Design review of a nanobody against an Hpt domain-containing protein

The target, from an uncultured Sulfitobacter species: MKEPLEAAPEQSAVKAFSRMAPATVAEMLTIFPEEKLVDLVRKYVTDTSERLAKITEAGAAHDAKTIGEQAHSIKGSSLVLGFTDMAELARALEHRAREGQPCDDIISQIRSELADLVTCL

The starting nanobody, numbered sequentially along its chain: QVQLVESGGGLVQAGGSLRLSCAASGYIFSIIFMGWYRQAPGKERELVAGILPGIDSTYYADSVKGRFTISRDNAKNTVYLQMNSLKPEDTAVYYCAAFNRAEGGKLYWGQGTQVTVSS

The two are predicted to dock like this:
């Protein structure tokens, strides 16, 4: 019975939301029409891509302060929208940057998570 | 648990401007969304403009883009809707809304304020 209903209604899963926590999707759909939530996810991906580019430049420049600031921002937006895997990676990156620890591994994981999000749009 | 107090509605001629205000009070620490919905007679309530303060994001219905501007005063937990170039089709009851994520999440509504745009 599940899949025959996909063409109809508000219970159809939009692929753009597939990496959001289900409870957060439900919250957001009480606020936004579905198509507006898709637009918000697109904006989140664009903004996060821009921050990742800044993180990459900051890494090459050994600028841990900028890495930490950008990671903090990704964590915040990820928590609001329920991208909990991205939020956890951003939290770890923020912590490593503040502690002067190697960041390349986490940055690569964030890049991979973002690429997966792009495939859902 | 959250109270929303709206002001600024009224009667205005087409082409005119109005500014709506909505102040939130009570348990406000987990508010992740504030915005304005409107409902004209016989129509469904629609999101007009919204702000997600945690991600610096603003959203507008297509029918109001370029004419309406939402802003927020974080210190006062107040949102404003500046409505310019008003048209008769903007006539509606405007409702402030806030989503508080606390305790499983809930959307709170103001009492509504009438905006009437005469031709």
């Amino acid at each position: 019975m599940k899949e025959p209903l996909e063409a109809a209604p508000e219970q159809s899963a939009v692929k753009a939301f597939s990496r959001m926590a289900p409870a957060t999707v439900a919250e957001m759909l009480t606020i936004f029409p579905e198509e507006k939530l898709v637009d918000l996810v697109r904006k989140y991906v664009t903004d996060t891509s821009e921050r990742l580019a800044k993180i990459t430049e900051a890494g090459a420049a050994h600028d841990a302060k900028t890495i930490g600031e950008q990671a903090h921002s990704i964590k915040g937006s990820s928590l609001v929208l329920g991208f909990t895997d991205m939020a956890e990676l951003a939290r770890a990156l923020e912590h490593r940057a503040r502690e002067g620890q190697p960041c390349d591994d986490i940055i690569s994981q964030i890049r991979s998570e973002l690429a997966d999000l792009v495939t859902c749009l | 648990q959250v109270q929303l107090v709206e002001s600024g509605g009224g009667l205005v001629q087409a082409g005119g401007s109005l500014r709506l205000s909505c102040a939130a009070s009570g348990y406000i620490f987990s508010i992740i969304f504030m915005g304005w919905y409107r409902q004209a007679p016989g129509k469904e309530r629609e999101l007009v403009a919204g702000i997600l303060p945690g991600i610096d994001s603003t959203y507008y219905a297509d029918s109001v883009k370029g004419r309406f501007t939402i802003s927020r005063d974080n210190a006062k937990n107040t949102v404003y809707l500046q409505m310019n170039s008003l048209k008769p089709e903007d006539t509606a009851v405007y409702y402030c809304a806030a989503f508080n994520r606390a305790e499983g999440g809930k959307l709170y509504w103001g009492q509504g304020t009438q905006v009437t745009v005469s031709s």

The site is mostly helical. Target Ile31 and the loop residue Phe32 meet the nanobody's Phe33, with binder Tyr37 hydrogen bonding to the Ile31 backbone and Leu47, Leu52 and Tyr59 lying against Phe32. In CDR2, Ile55 touches target Ser77, Val80 and Leu81. In CDR3, Phe99 rests on target Glu27 and Ile31, while Arg101 forms a salt bridge with Glu27 and hydrogen bonds to the backbone of target Leu79 and Val80. Framework Asp62 pairs with target Lys36. All structures and changes in binding described here are computed, not measured.

In the first step, predicted affinity following R101V turns out far lower, and no reliable pose emerges. Valine has neither the charge to pair with target Glu27 nor the side-chain donors to bond to the Leu79 and Val80 backbone, which probably explains the loss.

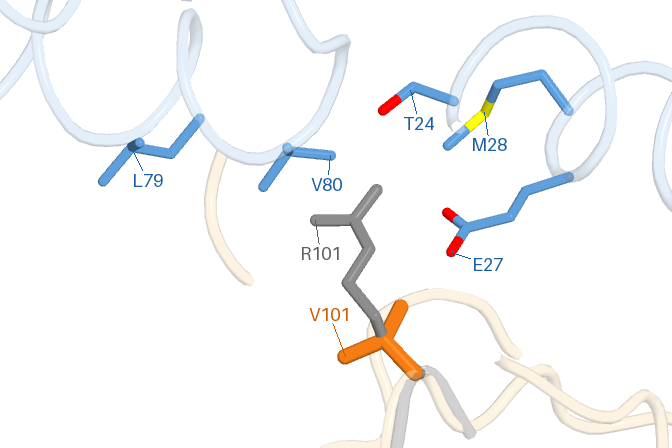
R101V laid onto the earlier pose near target Glu27, Leu79 and Val80, with the old side chain gray, the new one orange and target residues blue. Only one of the repeated predictions is pictured each time, with dashes for its possible hydrogen bonds; the text goes by what most predictions agree on, which may be fewer bonds.

F99T/R101K seems to hurt predicted binding badly, again leaving the pose uncertain. Lysine keeps the charge but lacks arginine's broad hydrogen-bonding group, and threonine offers less surface to target Glu27 and Ile31. Either change could be responsible.

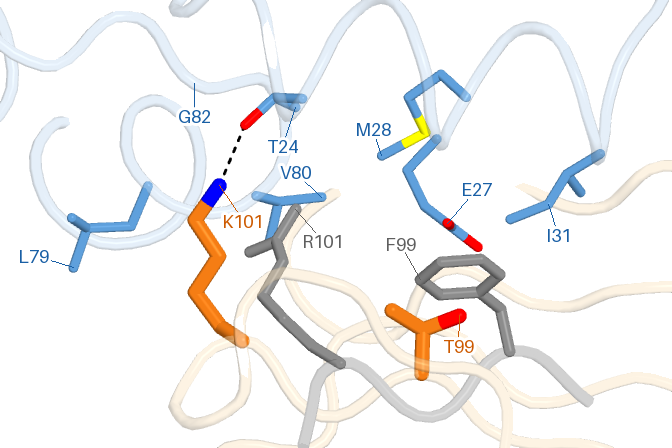
F99T/R101K near target Glu27, Ile31, Leu79 and Val80.

Once F33L is in the sequence, affinity is expected to be much lower. This CDR1 residue still touches target Phe32 but loses Ile31. Binder Tyr37 also loses its hydrogen bond, and Leu52 leaves target Leu40, suggesting that the ring helps seat its neighbours.

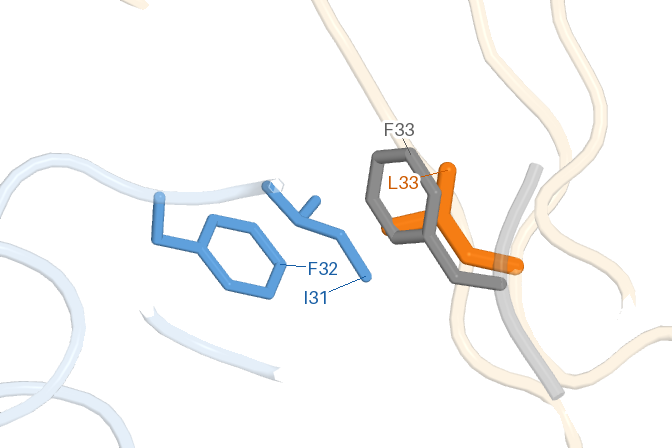
F33L beside target Ile31 and Phe32.

Modelled affinity following F99Y/G104R comes out lower. Tyrosine keeps the contacts with target Glu27 and Ile31, and arginine adds a salt bridge to Glu27 where glycine had no stable contact. The contacts do not explain the decline, and the starting design remains the running best.

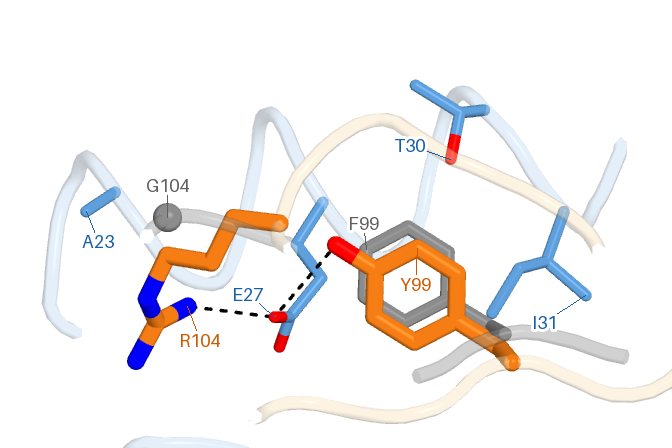
F99Y/G104R near target Glu27, Thr30 and Ile31.

I55L/S57A appears to help predicted binding and becomes the running best. In CDR2, Leu55 keeps isoleucine's contacts with target Ser77, Val80 and Leu81. Ala57 settles against target Lys43, where serine only grazed that residue and Leu40. A methyl group may suit the lysine's hydrocarbon stem, though the credit belongs to the pair.

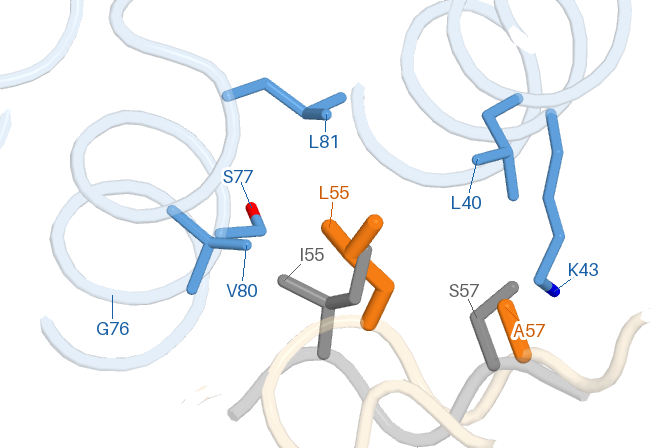
I55L/S57A among target Leu40, Lys43, Ser77, Val80 and Leu81.

With F33G/Y59F in place, computed affinity is far lower. Glycine gives up the packing on target Ile31 and Phe32, while binder Phe59 keeps Phe32 but loses Lys36. The Tyr37 hydrogen bond and Leu47's contact with Phe32 disappear too. Given the earlier F33L result, the missing ring at 33 is the likelier cause.

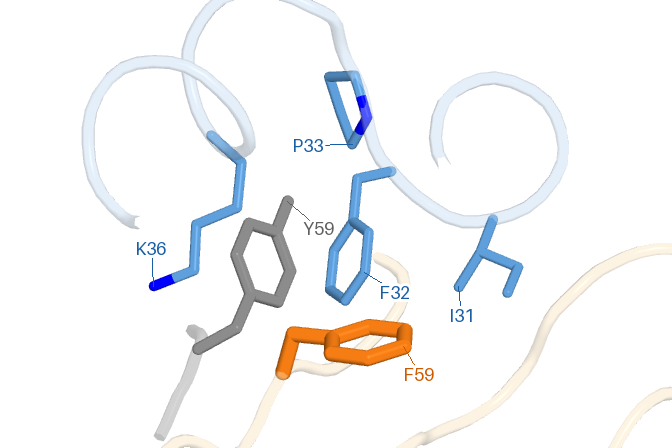
Y59F near target Phe32, Pro33 and Lys36.

Predicted affinity following L52V/Y59N turns out higher, making this the running best. Val52 retains target Phe32 and Leu40. Asn59 retains Phe32 and Lys36 and adds a hydrogen bond to the Lys36 backbone. Elsewhere, binder Leu47 reaches target Pro33, Leu55 reaches Leu40, and the Tyr60 backbone bonds to Lys36. Together, the smaller side chains may let CDR2 sit closer.

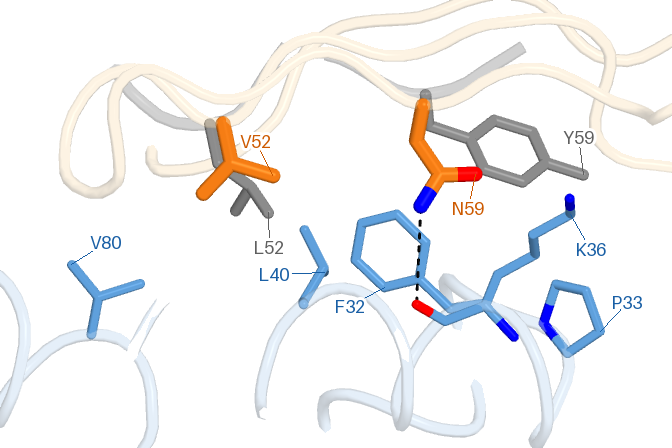
L52V/Y59N near target Phe32, Lys36 and Leu40.

L107F seems to hurt binding in the model. Leucine at this CDR3 position only brushes target Thr30 and Ile31, whereas phenylalanine lies against Ile31. However, binder Tyr37 loses its hydrogen bond and Leu47 loses target Phe32 and Pro33, so the added bulk may displace more useful contacts.

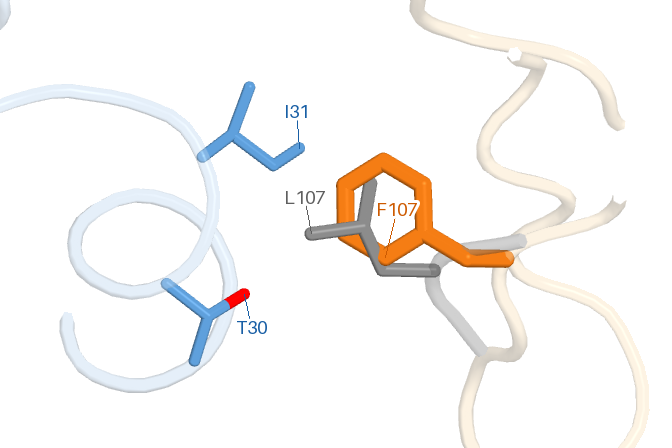
L107F beside target Thr30 and Ile31.

Once N59L is in the sequence, affinity is predicted to be higher, and the change joins the running best. Leucine gives up asparagine's packing and hydrogen bond at target Lys36 and instead spans Phe32 and Leu40. Covering these two hydrophobic side chains appears to be worth more than the polar contact.

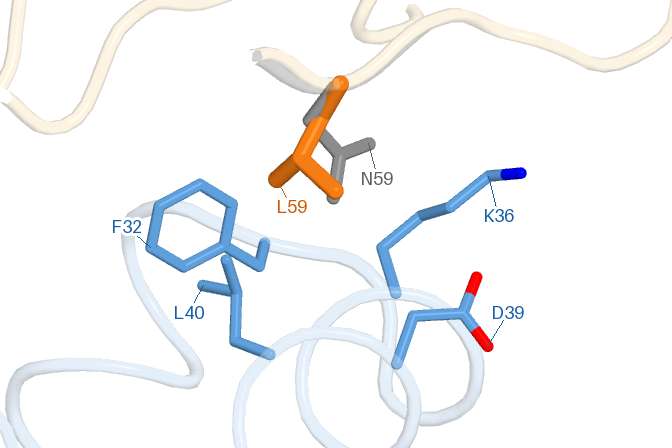
N59L among target Phe32, Lys36, Asp39 and Leu40.

Computed affinity following F33R/L59K is far lower, with no dependable pose. Both changes put positive charge where hydrophobic residues covered target Ile31, Phe32 and Leu40. Burying charge there is probably costly, although the two effects cannot be separated.

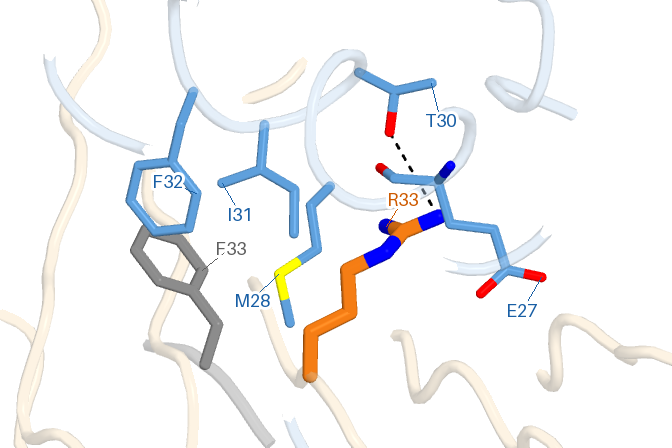
F33R near target Glu27, Ile31 and Phe32.

F99K looks very harmful to predicted binding. Lysine still touches target Glu27 and Ile31 and gains a salt bridge to Glu27. But binder Arg101 loses its bond to the Leu79 backbone and its packing on Val80, and Leu47 leaves target Pro33. A second positive charge at Glu27 may unsettle the arginine.

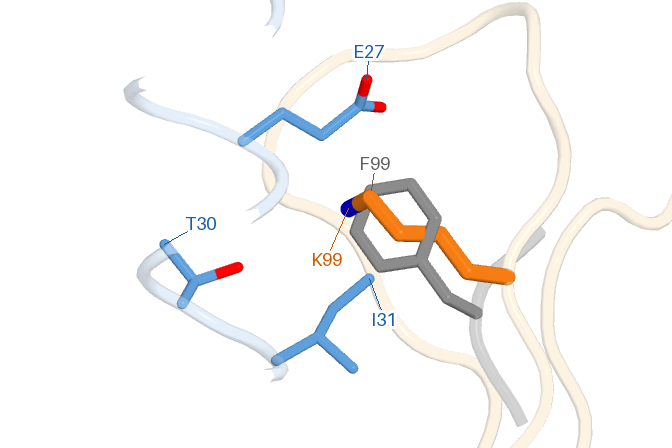
F99K near target Glu27, Thr30 and Ile31.

With L55M in the sequence, expected affinity is about unchanged. Methionine keeps target Leu40, Ser77, Val80 and Leu81 and extends to Tyr44, while the binder's Asp56 backbone loses a hydrogen bond to target Lys43. The patch seems to accept either hydrophobic shape, and the running best keeps leucine.

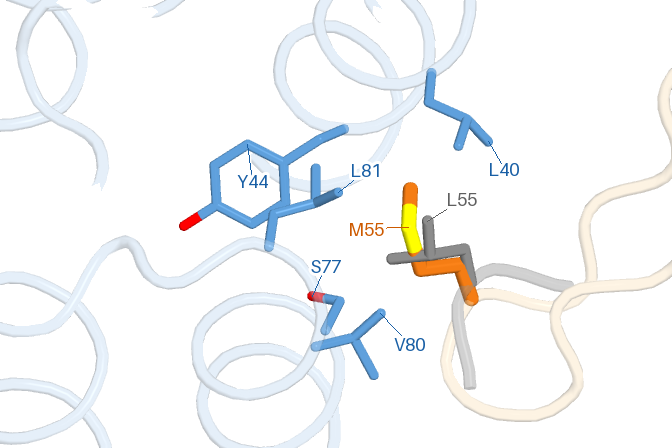
L55M among target Leu40, Tyr44, Ser77, Val80 and Leu81.

Modelled affinity following A57W/R101Y turns out much lower. Tryptophan spreads beyond target Lys43 to Leu40, Tyr44 and Asp47, but tyrosine merely skims target Thr24 and Leu79, with none of arginine's bonds. Binder Val52 and Leu55 also shed contacts. Losing the arginine could be enough, so tryptophan's own effect remains unknown.

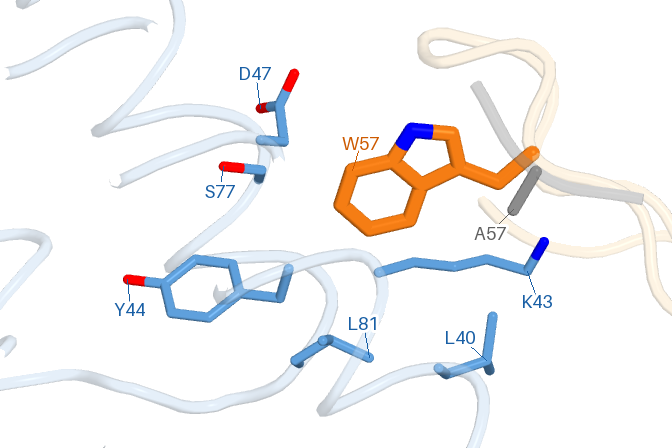
A57W near target Leu40, Lys43, Tyr44 and Asp47.

R101V, now made on the current running best, seems to hurt predicted binding severely. Valine makes no lasting contact where arginine held target Glu27, Leu79 and Val80. The improved CDR2 apparently cannot make up for that anchor.

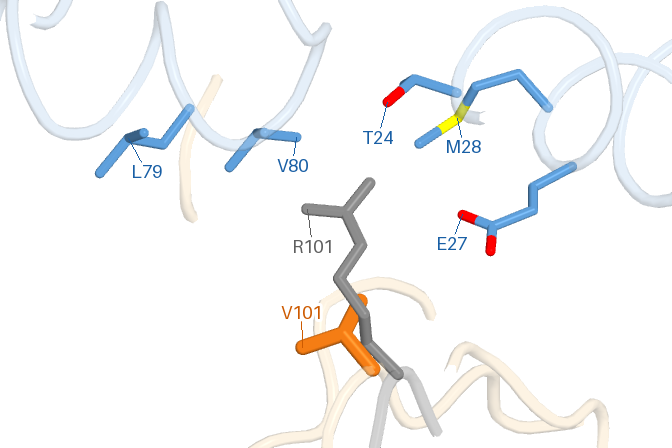
R101V near target Glu27, Leu79 and Val80.

Once F33L is in this same background, predicted affinity is lower, though less sharply than before. This time leucine keeps both target Ile31 and Phe32, so no lost contact accounts for the result. The larger, flatter ring may simply cover them better.

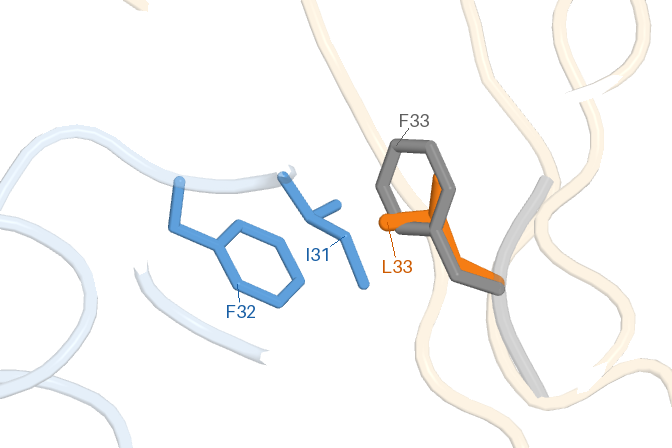
F33L next to target Ile31 and Phe32.

Predicted affinity following L55M/L59I comes out about the same. Met55 again adds target Tyr44, and Ile59 keeps Phe32 and Leu40 while also touching Lys36. The extra contacts bring no evident gain, and neither change is kept.

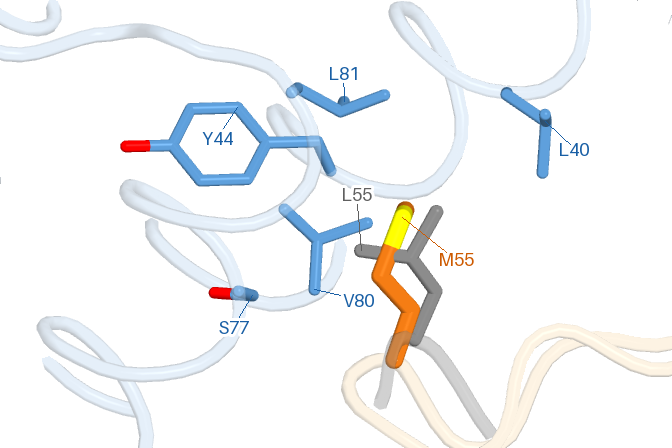
L55M near target Leu40, Tyr44, Val80 and Leu81.

The best design overall is the one reached with N59L. It differs from the start by L52V/I55L/S57A/Y59L, all in CDR2, and is predicted to bind far better, with a confidently modelled interface.

Its sequence: QVQLVESGGGLVQAGGSLRLSCAASGYIFSIIFMGWYRQAPGKERELVAGIVPGLDATLYADSVKGRFTISRDNAKNTVYLQMNSLKPEDTAVYYCAAFNRAEGGKLYWGQGTQVTVSS

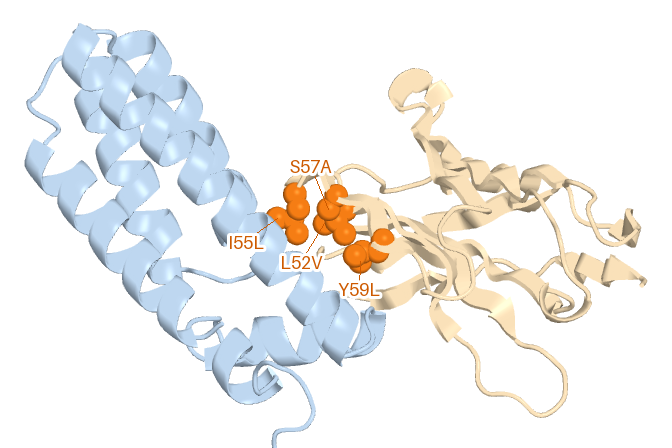
The final complex, with the target pale blue, the binder pale orange and side chains that differ from the start as orange spheres.

For this target, the predictions favor keeping two anchors on the binder: Phe33 against target Ile31 and Phe32, supported by Tyr37 and Leu47, and Arg101 bridging target Glu27 and the Leu79 and Val80 backbone. Phenylalanine remains the preferred residue at 99. In CDR2 they favor modest aliphatic side chains: valine at 52 on target Phe32, leucine or methionine at 55 on the Leu40, Val80 and Leu81 patch, alanine at 57 against Lys43, and leucine or perhaps isoleucine at 59 across Phe32 and Leu40. They argue against replacing either anchor, placing charge on the hydrophobic patch, bringing more positive residues to Glu27, or putting phenylalanine at 107.